The nanobody described here covered a mostly helical patch of RuvC, the bacterial enzyme that cuts Holliday junctions. Leucines sit among charged and polar side chains along the helix, with a strand and a loop at its edge.

Target sequence: MIVMGIDPSTITTGYGIVTYEGNKILPVDFGVIRTNTAQALPSRLLTIFESMSLLIDRFHPDEIAVEEIFQARNAQMALKLGQARGVVILASALKDISTAEYSPREVKLAVVGYGNASKEQVRRMIRDLLSIHKERMEYDAADALAVAVCHCHRVGMRQRMSQ

Starting nanobody: QVQLVESGGGMVQPGGSLRLSCAASGFNFSARYMSWVRRAPGKGPEWVSTINGGGDITSYADSVKGRFTISRDNAKNTLYLQMNSLKPEDTALYYCARGLYGPKDIGGGHWGQGTQVTVSS

Structure prediction before any mutation:
């Protein structure tokens, strides 16, 4: 099973792709979708949408996991995150790929074991869990891999309950 | 109006290299994914490669993976294709395109006039 995790943002959206087989989670790819911050929001959302289409066609994810919006700094930040997230969900729907949504707390609990972990703690744990030691990893990519790992744990729980 | 002008084609021996360029104008280049498409003599169009607006995400047809590299310079509104280890089968008219991103999208979008690449002994 191929899982893509997404950490939406209008500036830098993280993506992380893993395989989940036999309770093993293996990295496939990770990185960011950068937008041109000198441009208006519609152009930045267009870049995110088009980039999602490319990723889906390149990696063929079976499921997509997206981080939910909680604890934004202010209402304007929350609105912008919602717009980026909506574009990600729309791109997934157009490709007939189901999406799962996870709160930041759920993701941190799944990866680090407690809900208030720092970005540095999340990235270190992702490197350890996925054996990614030398590659450059931006925080947004680490967060996206964490969303994918969180989803794999949920899939694993479903599978164990049906055995 | 959308304009796409390819350059850098030419004649080269098998195993050789070429770098294609595409000058883009009339649209928000840095927001859009861009593609290379080719048309070999007597054949229909073939998607070659696509790059996203930010330049972070690329994809390639199986026939060119490992030999071709797509890139872009958003400050110069220019798309590039570095072609290495060229084969006679790579002989084609190469087009810069906007609005298509894979083999299933072929036939859509805006295309330039093309630049000829000829690989022969």
């Amino acid at each position: 099973m191929i899982v893509m995790g997404i950490d939406p943002s209008t500036i830098t959206t993280g993506y992380g792709i893993v395989t989940y087989e036999g309770n093993k989670i293996l990295p496939v790819d990770f990185g960011v979708i950068r937008t041109n911050t000198a441009q208006a929001l519609p152009s930045r959302l267009l870049t995110i949408f088009e980039s999602m289409s490319l990723l889906i066609d390149r990696f063929h994810p079976d499921e997509i996991a997206v981080e939910e919006i909680f604890q934004a700094r202010n209402a304007q930040m929350a609105l912008k995150l919602g717009q980026a997230r909506g574009v990600v969900i729309l791109a997934s729907a157009l490709k007939d790929i189901s999406t799962a949504e996870y709160s930041p707390r759920e993701v941190k609990l799944a990866v680090v074991g407690y809900g208030n972990a720092s970005k540095e703690q999340v990235r270190r744990m992702i490197r350890d869990l996925l054996s990614i030691h030398k590659e450059r990893m931006e925080y947004d990519a680490a967060d996206a891999l964490a969303v994918a790992v969180c989803h794999c744990h949920r899939v694993g729980m479903r599978q164990r309950m049906s055995q | 109006q959308v304009q796409l002008v390819e350059s850098g084609g030419g004649m080269v021996q098998p195993g050789g290299s070429l770098r294609l360029s595409c000058a883009a104008s009339g649209f928000n280049f840095s927001a859009r994914y861009m593609s290379w498409v080719r048309r070999a003599p007597g054949k229909g169009p073939e998607w070659v490669s696509t790059i996203n607006g930010g330049g972070d995400i690329t994809s390639y047809a199986d026939s060119v993976k490992g030999r071709f590299t797509i890139s872009r310079d958003n400050a110069k509104n220019t798309l590039y294709l570095q072609m290495n280890s060229l084969k006679p089968e790579d002989t084609a008219l190469y087009y810069c395109a906007r609005g298509l991103y894979g083999p299933k999208d072929i036939g859509g979008g805006h295309w330039g006039q093309g630049t000829q690449v000829t690989v022969s002994s």

Numbering is sequential along each chain, not by an antibody scheme. At the start, the binder's first loop, CDR1, lay against target residues from N36 to L54. CDR2 spanned the strand and helix, and CDR3 reached RuvC's D57. All structures and binding changes came from a model's predictions, not from measurements. Each variant was compared with the best design so far, called the reference.

## Variant 1

Together, A31V, Y33L and G54D made the modelled interaction stronger. In CDR1, V31 kept the backbone hydrogen bond to target T47, and L33 matched tyrosine's contacts with target E50 and L54, suggesting that no ring was needed there. D54 in CDR2 only grazed target R34. Elsewhere, some hydrogen bonds disappeared, while binder S59 and I106 settled against target R58 and L94, respectively. No single mutation can take the credit, and all three entered the reference.

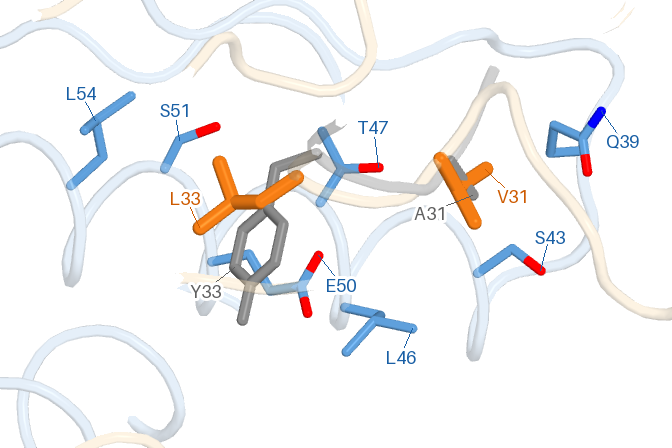
A31V and Y33L near target T47, E50 and L54, with old side chains in gray, new ones in orange and target residues in blue. The close-ups each come from a single predicted structure, whose polar contacts are dashed; the text counts only contacts that most of the models share.

## Variant 2

N28D with K104R scored below the reference. Aspartate preserved asparagine's hydrogen bond from CDR1 to target Q39, and neither lysine nor arginine at CDR3 position 104 held a lasting contact. The contacts leave the decline unexplained.

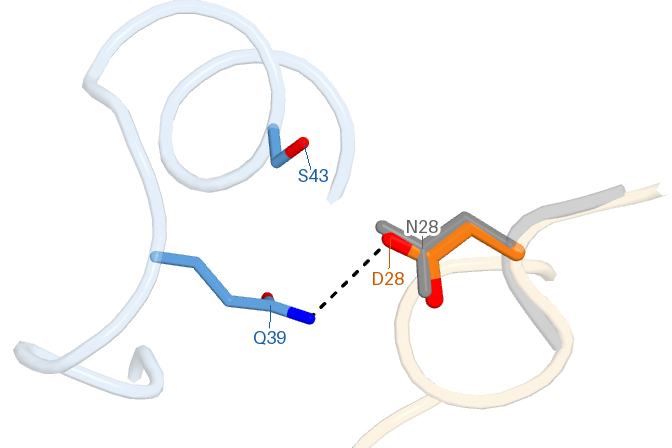
N28D beside target Q39 and S43.

## Variant 3

V31A, L33F and L100E were predicted to be severely damaging. The model could not place this nanobody reliably, so only the old contacts offer clues. L100 in CDR3 had rested on target S53, L54 and D57. Glutamate would trade that hydrophobic cover for a negative charge near an aspartate, a plausible but unisolated cause.

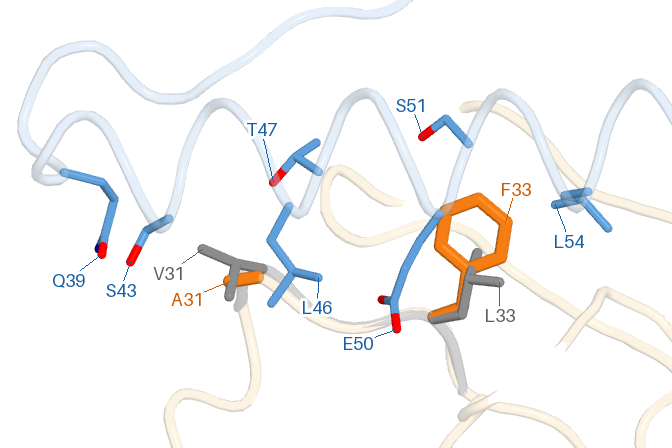
V31A and L33F overlaid on the reference pose, near target T47, E50 and L54.

## Variant 4

With V31Y, L33Y and D56Y, the modelled interaction became much weaker, and no dependable binding arrangement emerged. Tyrosine had already fitted at binder position 33 in the starting design. Suspicion therefore falls more on the other rings, which may have crowded CDR1 against target T47 or CDR2 against target V32 and R34.

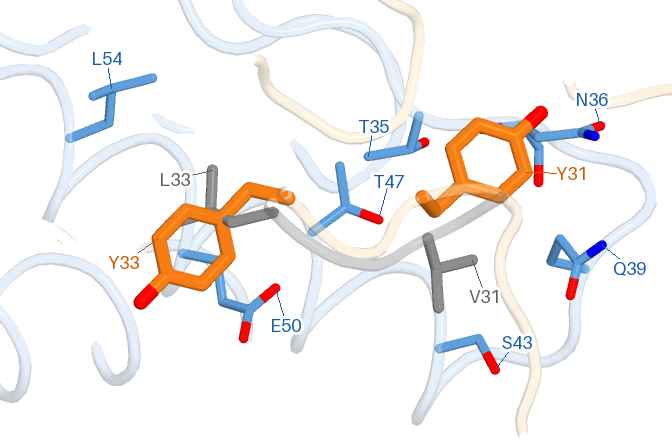
V31Y and L33Y overlaid on the reference pose, near target Q39, T47, E50 and L54.

## Variant 5

The combination of I57V, S59D and K104Y scored far below the reference, with its position on RuvC uncertain. In CDR2, I57 had nestled against target Y15, L54 and L55, a hydrophobic cluster that the shorter valine might fill less well. S59 had touched target R58, where an added acid might also feel repulsion from the neighboring D57. Binder K104 had no regular partner to lose.

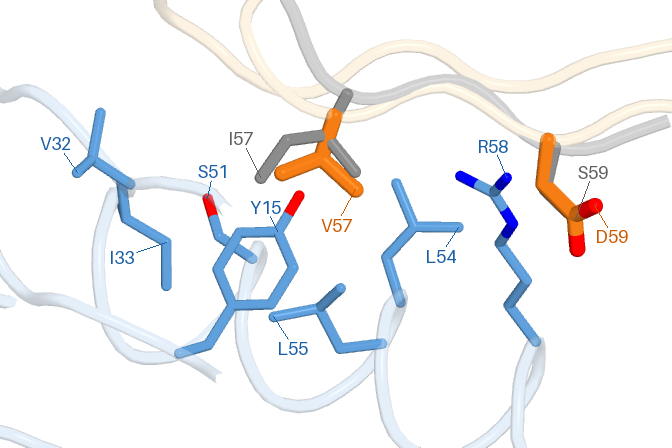
I57V and S59D with target Y15, L54, L55 and R58.

## Variant 6

S30Y, N52T and D56K were predicted to diminish binding sharply. The model settled on no convincing complex. Threonine may have been unable to reproduce the hydrogen bond from binder N52 to target S51, while lysine would bring a positive charge near target R34. Binder S30 had only brushed target Q39.

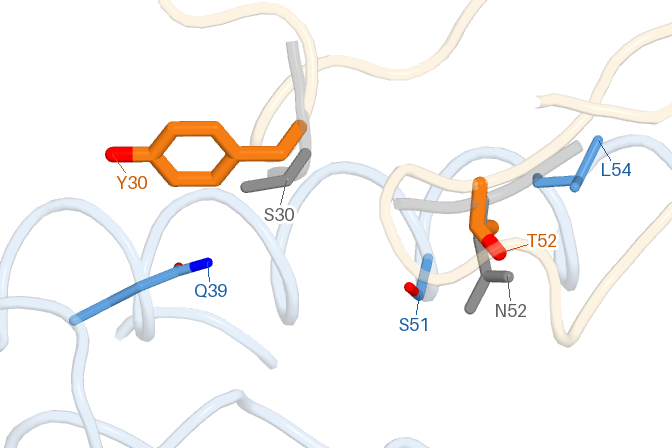
N52T and S30Y with target Q39, S51 and L54.

## Variant 7

Pairing S30Y with K104Q was computed to be unfavorable. Tyrosine reached further than serine, lying against target N36 and Q39 and hydrogen-bonding to the latter, and binder V31 gained packing on target S43 and L46. Binder position 104 stayed unengaged. The added contacts did not make a better design, and they do not reveal why.

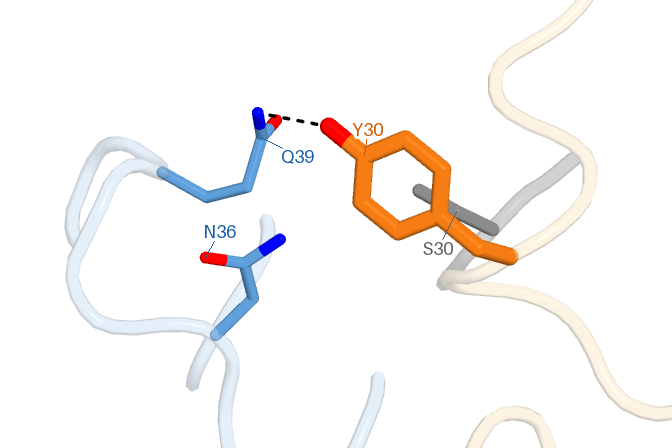
S30Y beside target N36 and Q39.

## Variant 8

D56S, P103G and K104I were predicted to boost binding, and this variant became the reference. Serine kept only aspartate's light touch on target V32, and neither CDR3 position held on to RuvC before or after. Nearby, binder Y101 gained packing against target D57, although contacts with target Y15 and L94 were lost. Replacing a rigid proline with glycine may have let CDR3 settle differently, but that change was never tested alone.

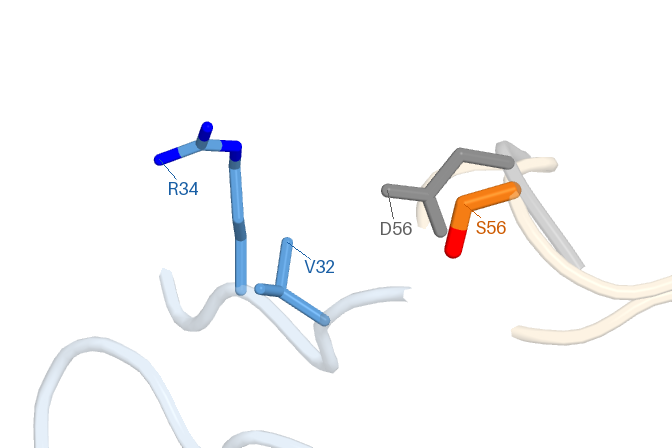
D56S beside target V32 and R34.

## Variant 9

V31A, D54N and G108L left the modelled interaction far weaker. Alanine recovered a backbone hydrogen bond to target T47 that valine no longer made, N54 still skimmed target R34, and L108 found no partner. The losses appeared elsewhere in CDR3, where L100 left target L54 and Y101 lost its hydrogen bond and packing with target D57. Removing the flexible G108 may have distorted that loop.

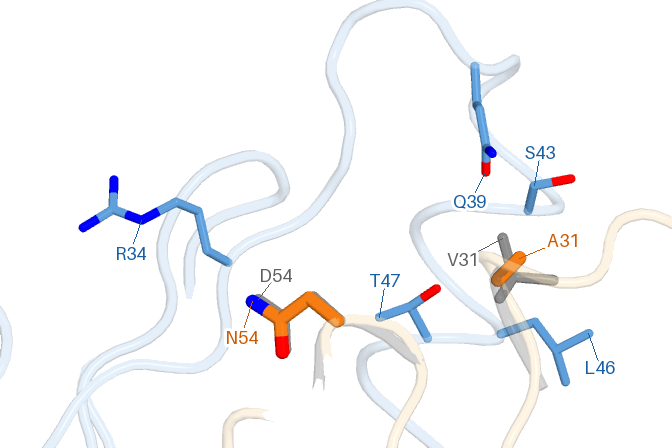
V31A and D54N with target R34, S43 and T47.

## Variant 10

D54Q and Y101R made the modelled interaction much stronger. In CDR2, glutamine lay against target R34 and hydrogen-bonded to its backbone, where the shorter aspartate had hardly reached. In CDR3, arginine replaced tyrosine's hydrogen bond to target D57 with a salt bridge while keeping the packing. Binder I57 also returned to target Y15. Longer reach and complementary charge may both have helped, and both mutations were carried into the reference.

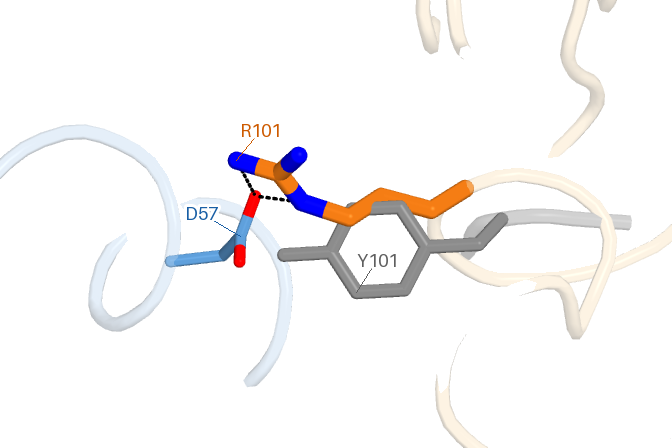
Y101R beside target D57.

## Variant 11

N28R, L33V and S59E were computed to be highly unfavorable. Valine held on to target E50 but lost leucine's contact with target L54. E59 lay against target R58, yet also came close to the like charge of target D57. R28 remained as peripheral as the asparagine before it, so lost packing and repulsion are the likelier explanations.

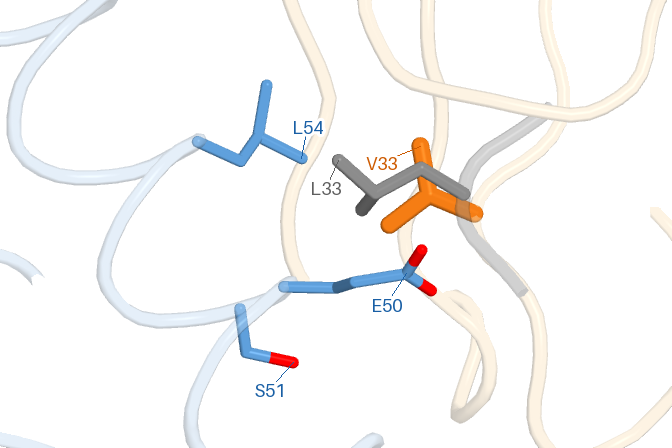
L33V with target E50, S51 and L54.

## Variant 12

A variant carrying L33S, Q54D and I106L scored far below the reference. Serine added a hydrogen bond to target E50 but gave up target L54, as did binder L100. Aspartate lost glutamine's hold on target R34, and binder position 106 remained without a stable contact. The new polar bond apparently could not offset these losses.

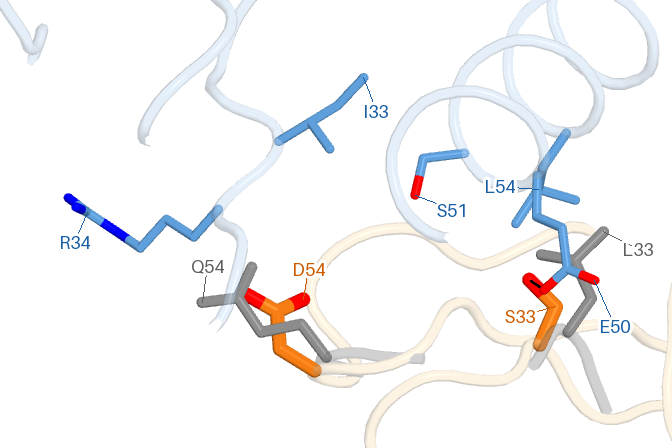
L33S and Q54D with target R34, E50 and L54.

## Variant 13

Restoring three starting residues through V31A, S56D and R101Y was predicted to diminish binding greatly. A31 regained its backbone bond to target T47, and D56 formed a salt bridge and a hydrogen bond with target R34. Tyrosine, however, made no lasting contact where arginine had paired with target D57. This suggests that the CDR3 salt bridge mattered more than those gains.

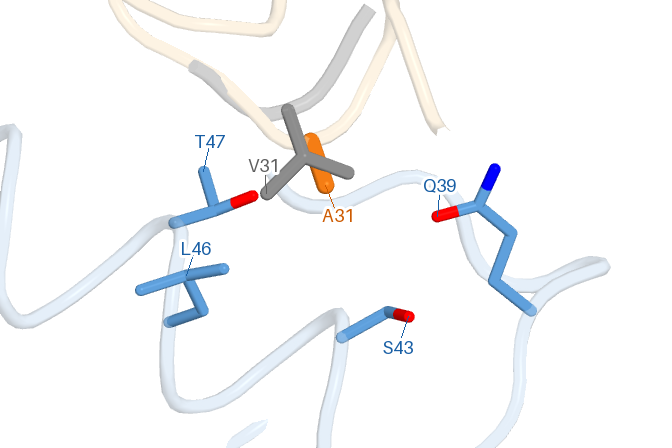
V31A with target Q39, S43, L46 and T47.

## Variant 14

After N28I, N52S and S56G, the modelled interaction got weaker. Isoleucine pressed more closely on target Q39, while binder S30 switched its hydrogen bond from that residue to target N36. In CDR2, S52 lost asparagine's hydrogen bond to target S51, perhaps for lack of reach, and G56 gave up a faint contact with target V32.

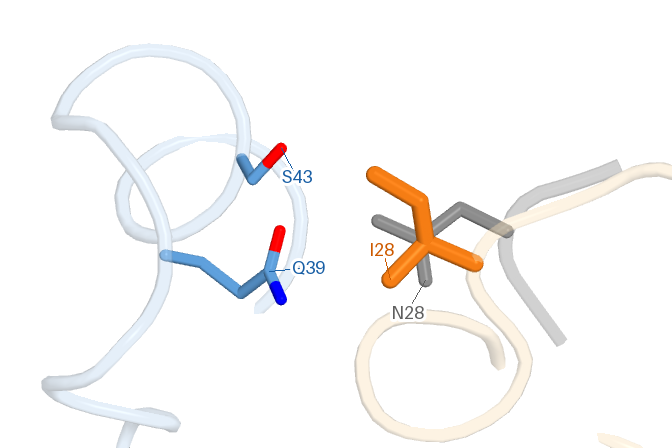
N28I beside target Q39 and S43.

## Variant 15

L33S, S56D and R101F were predicted to be very damaging. Serine again gained a bond to target E50 at the expense of packing on target L54, and D56 only brushed the target strand. Phenylalanine, being uncharged, could not keep the salt bridge to target D57, and binder L100 lost contact with that residue too. The looser grip on the helix probably explains the drop.

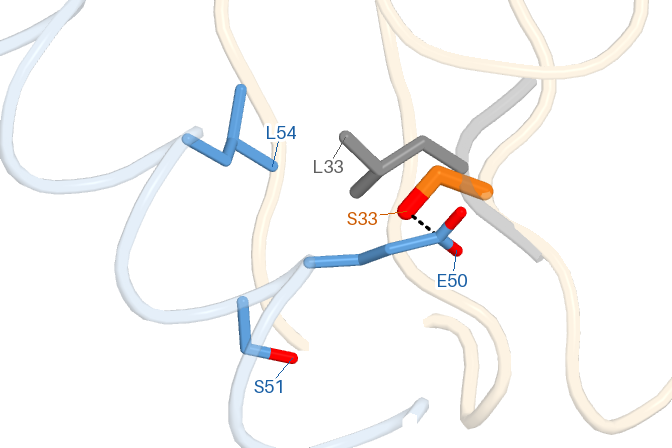
L33S with target E50, S51 and L54.

## Variant 16

S30A with Q54L scored below the reference. Alanine lacked the hydroxyl that had bonded to target Q39. Leucine still rested on target R34 but no longer hydrogen-bonded to its backbone. Packing alone seemed insufficient at this polar edge, though either mutation could have been responsible.

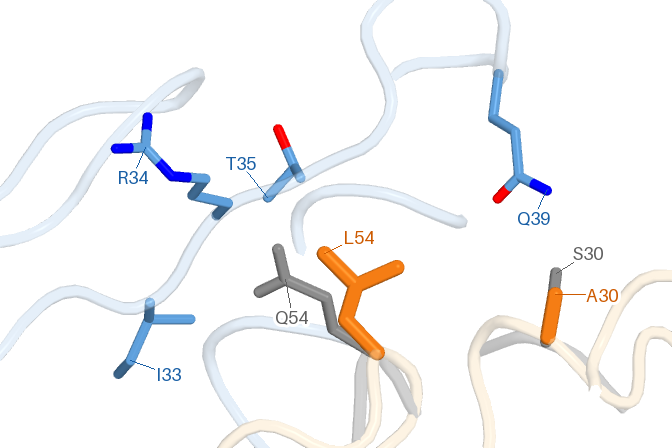
Q54L and S30A with target R34, T35 and Q39.

## The resulting design

Variant 10 was the best overall, with a confidently modelled interface that scored far above the start. It carried A31V, Y33L, G54Q, D56S, Y101R, P103G and K104I.

Final nanobody: QVQLVESGGGMVQPGGSLRLSCAASGFNFSVRLMSWVRRAPGKGPEWVSTINGQGSITSYADSVKGRFTISRDNAKNTLYLQMNSLKPEDTALYYCARGLRGGIDIGGGHWGQGTQVTVSS

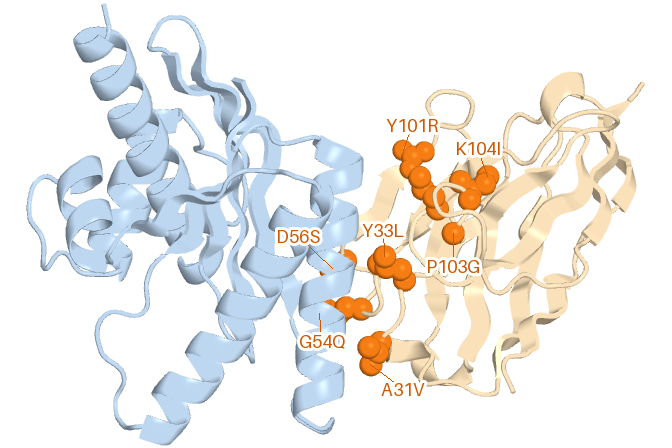
The final complex, with RuvC in pale blue, the nanobody in pale orange and side chains that differ from the start as orange spheres.

Because mutations always came in groups, the preferences of individual positions are inferences. The predictions favor hydrophobic cover around target L54, supplied by binder L33, I57 and L100 with help from T50. On either side they favor positive partners for the helix's acids: binder R32 for target E50, and binder R101 for target D57. Neutral polar side chains complete the site, with binder S30, N52 and Q54 bonding to target Q39, S51 and the R34 backbone, respectively.

The predictions disfavor designs with acids at binder positions 59 or 100, near target D57, or with side chains at position 33 too short to reach target L54. They also argue against exchanging R101 for an aromatic residue or removing the hydrogen bonds of CDR2. Extra contacts at the rim were not predicted to make up for a looser hold on the central helix.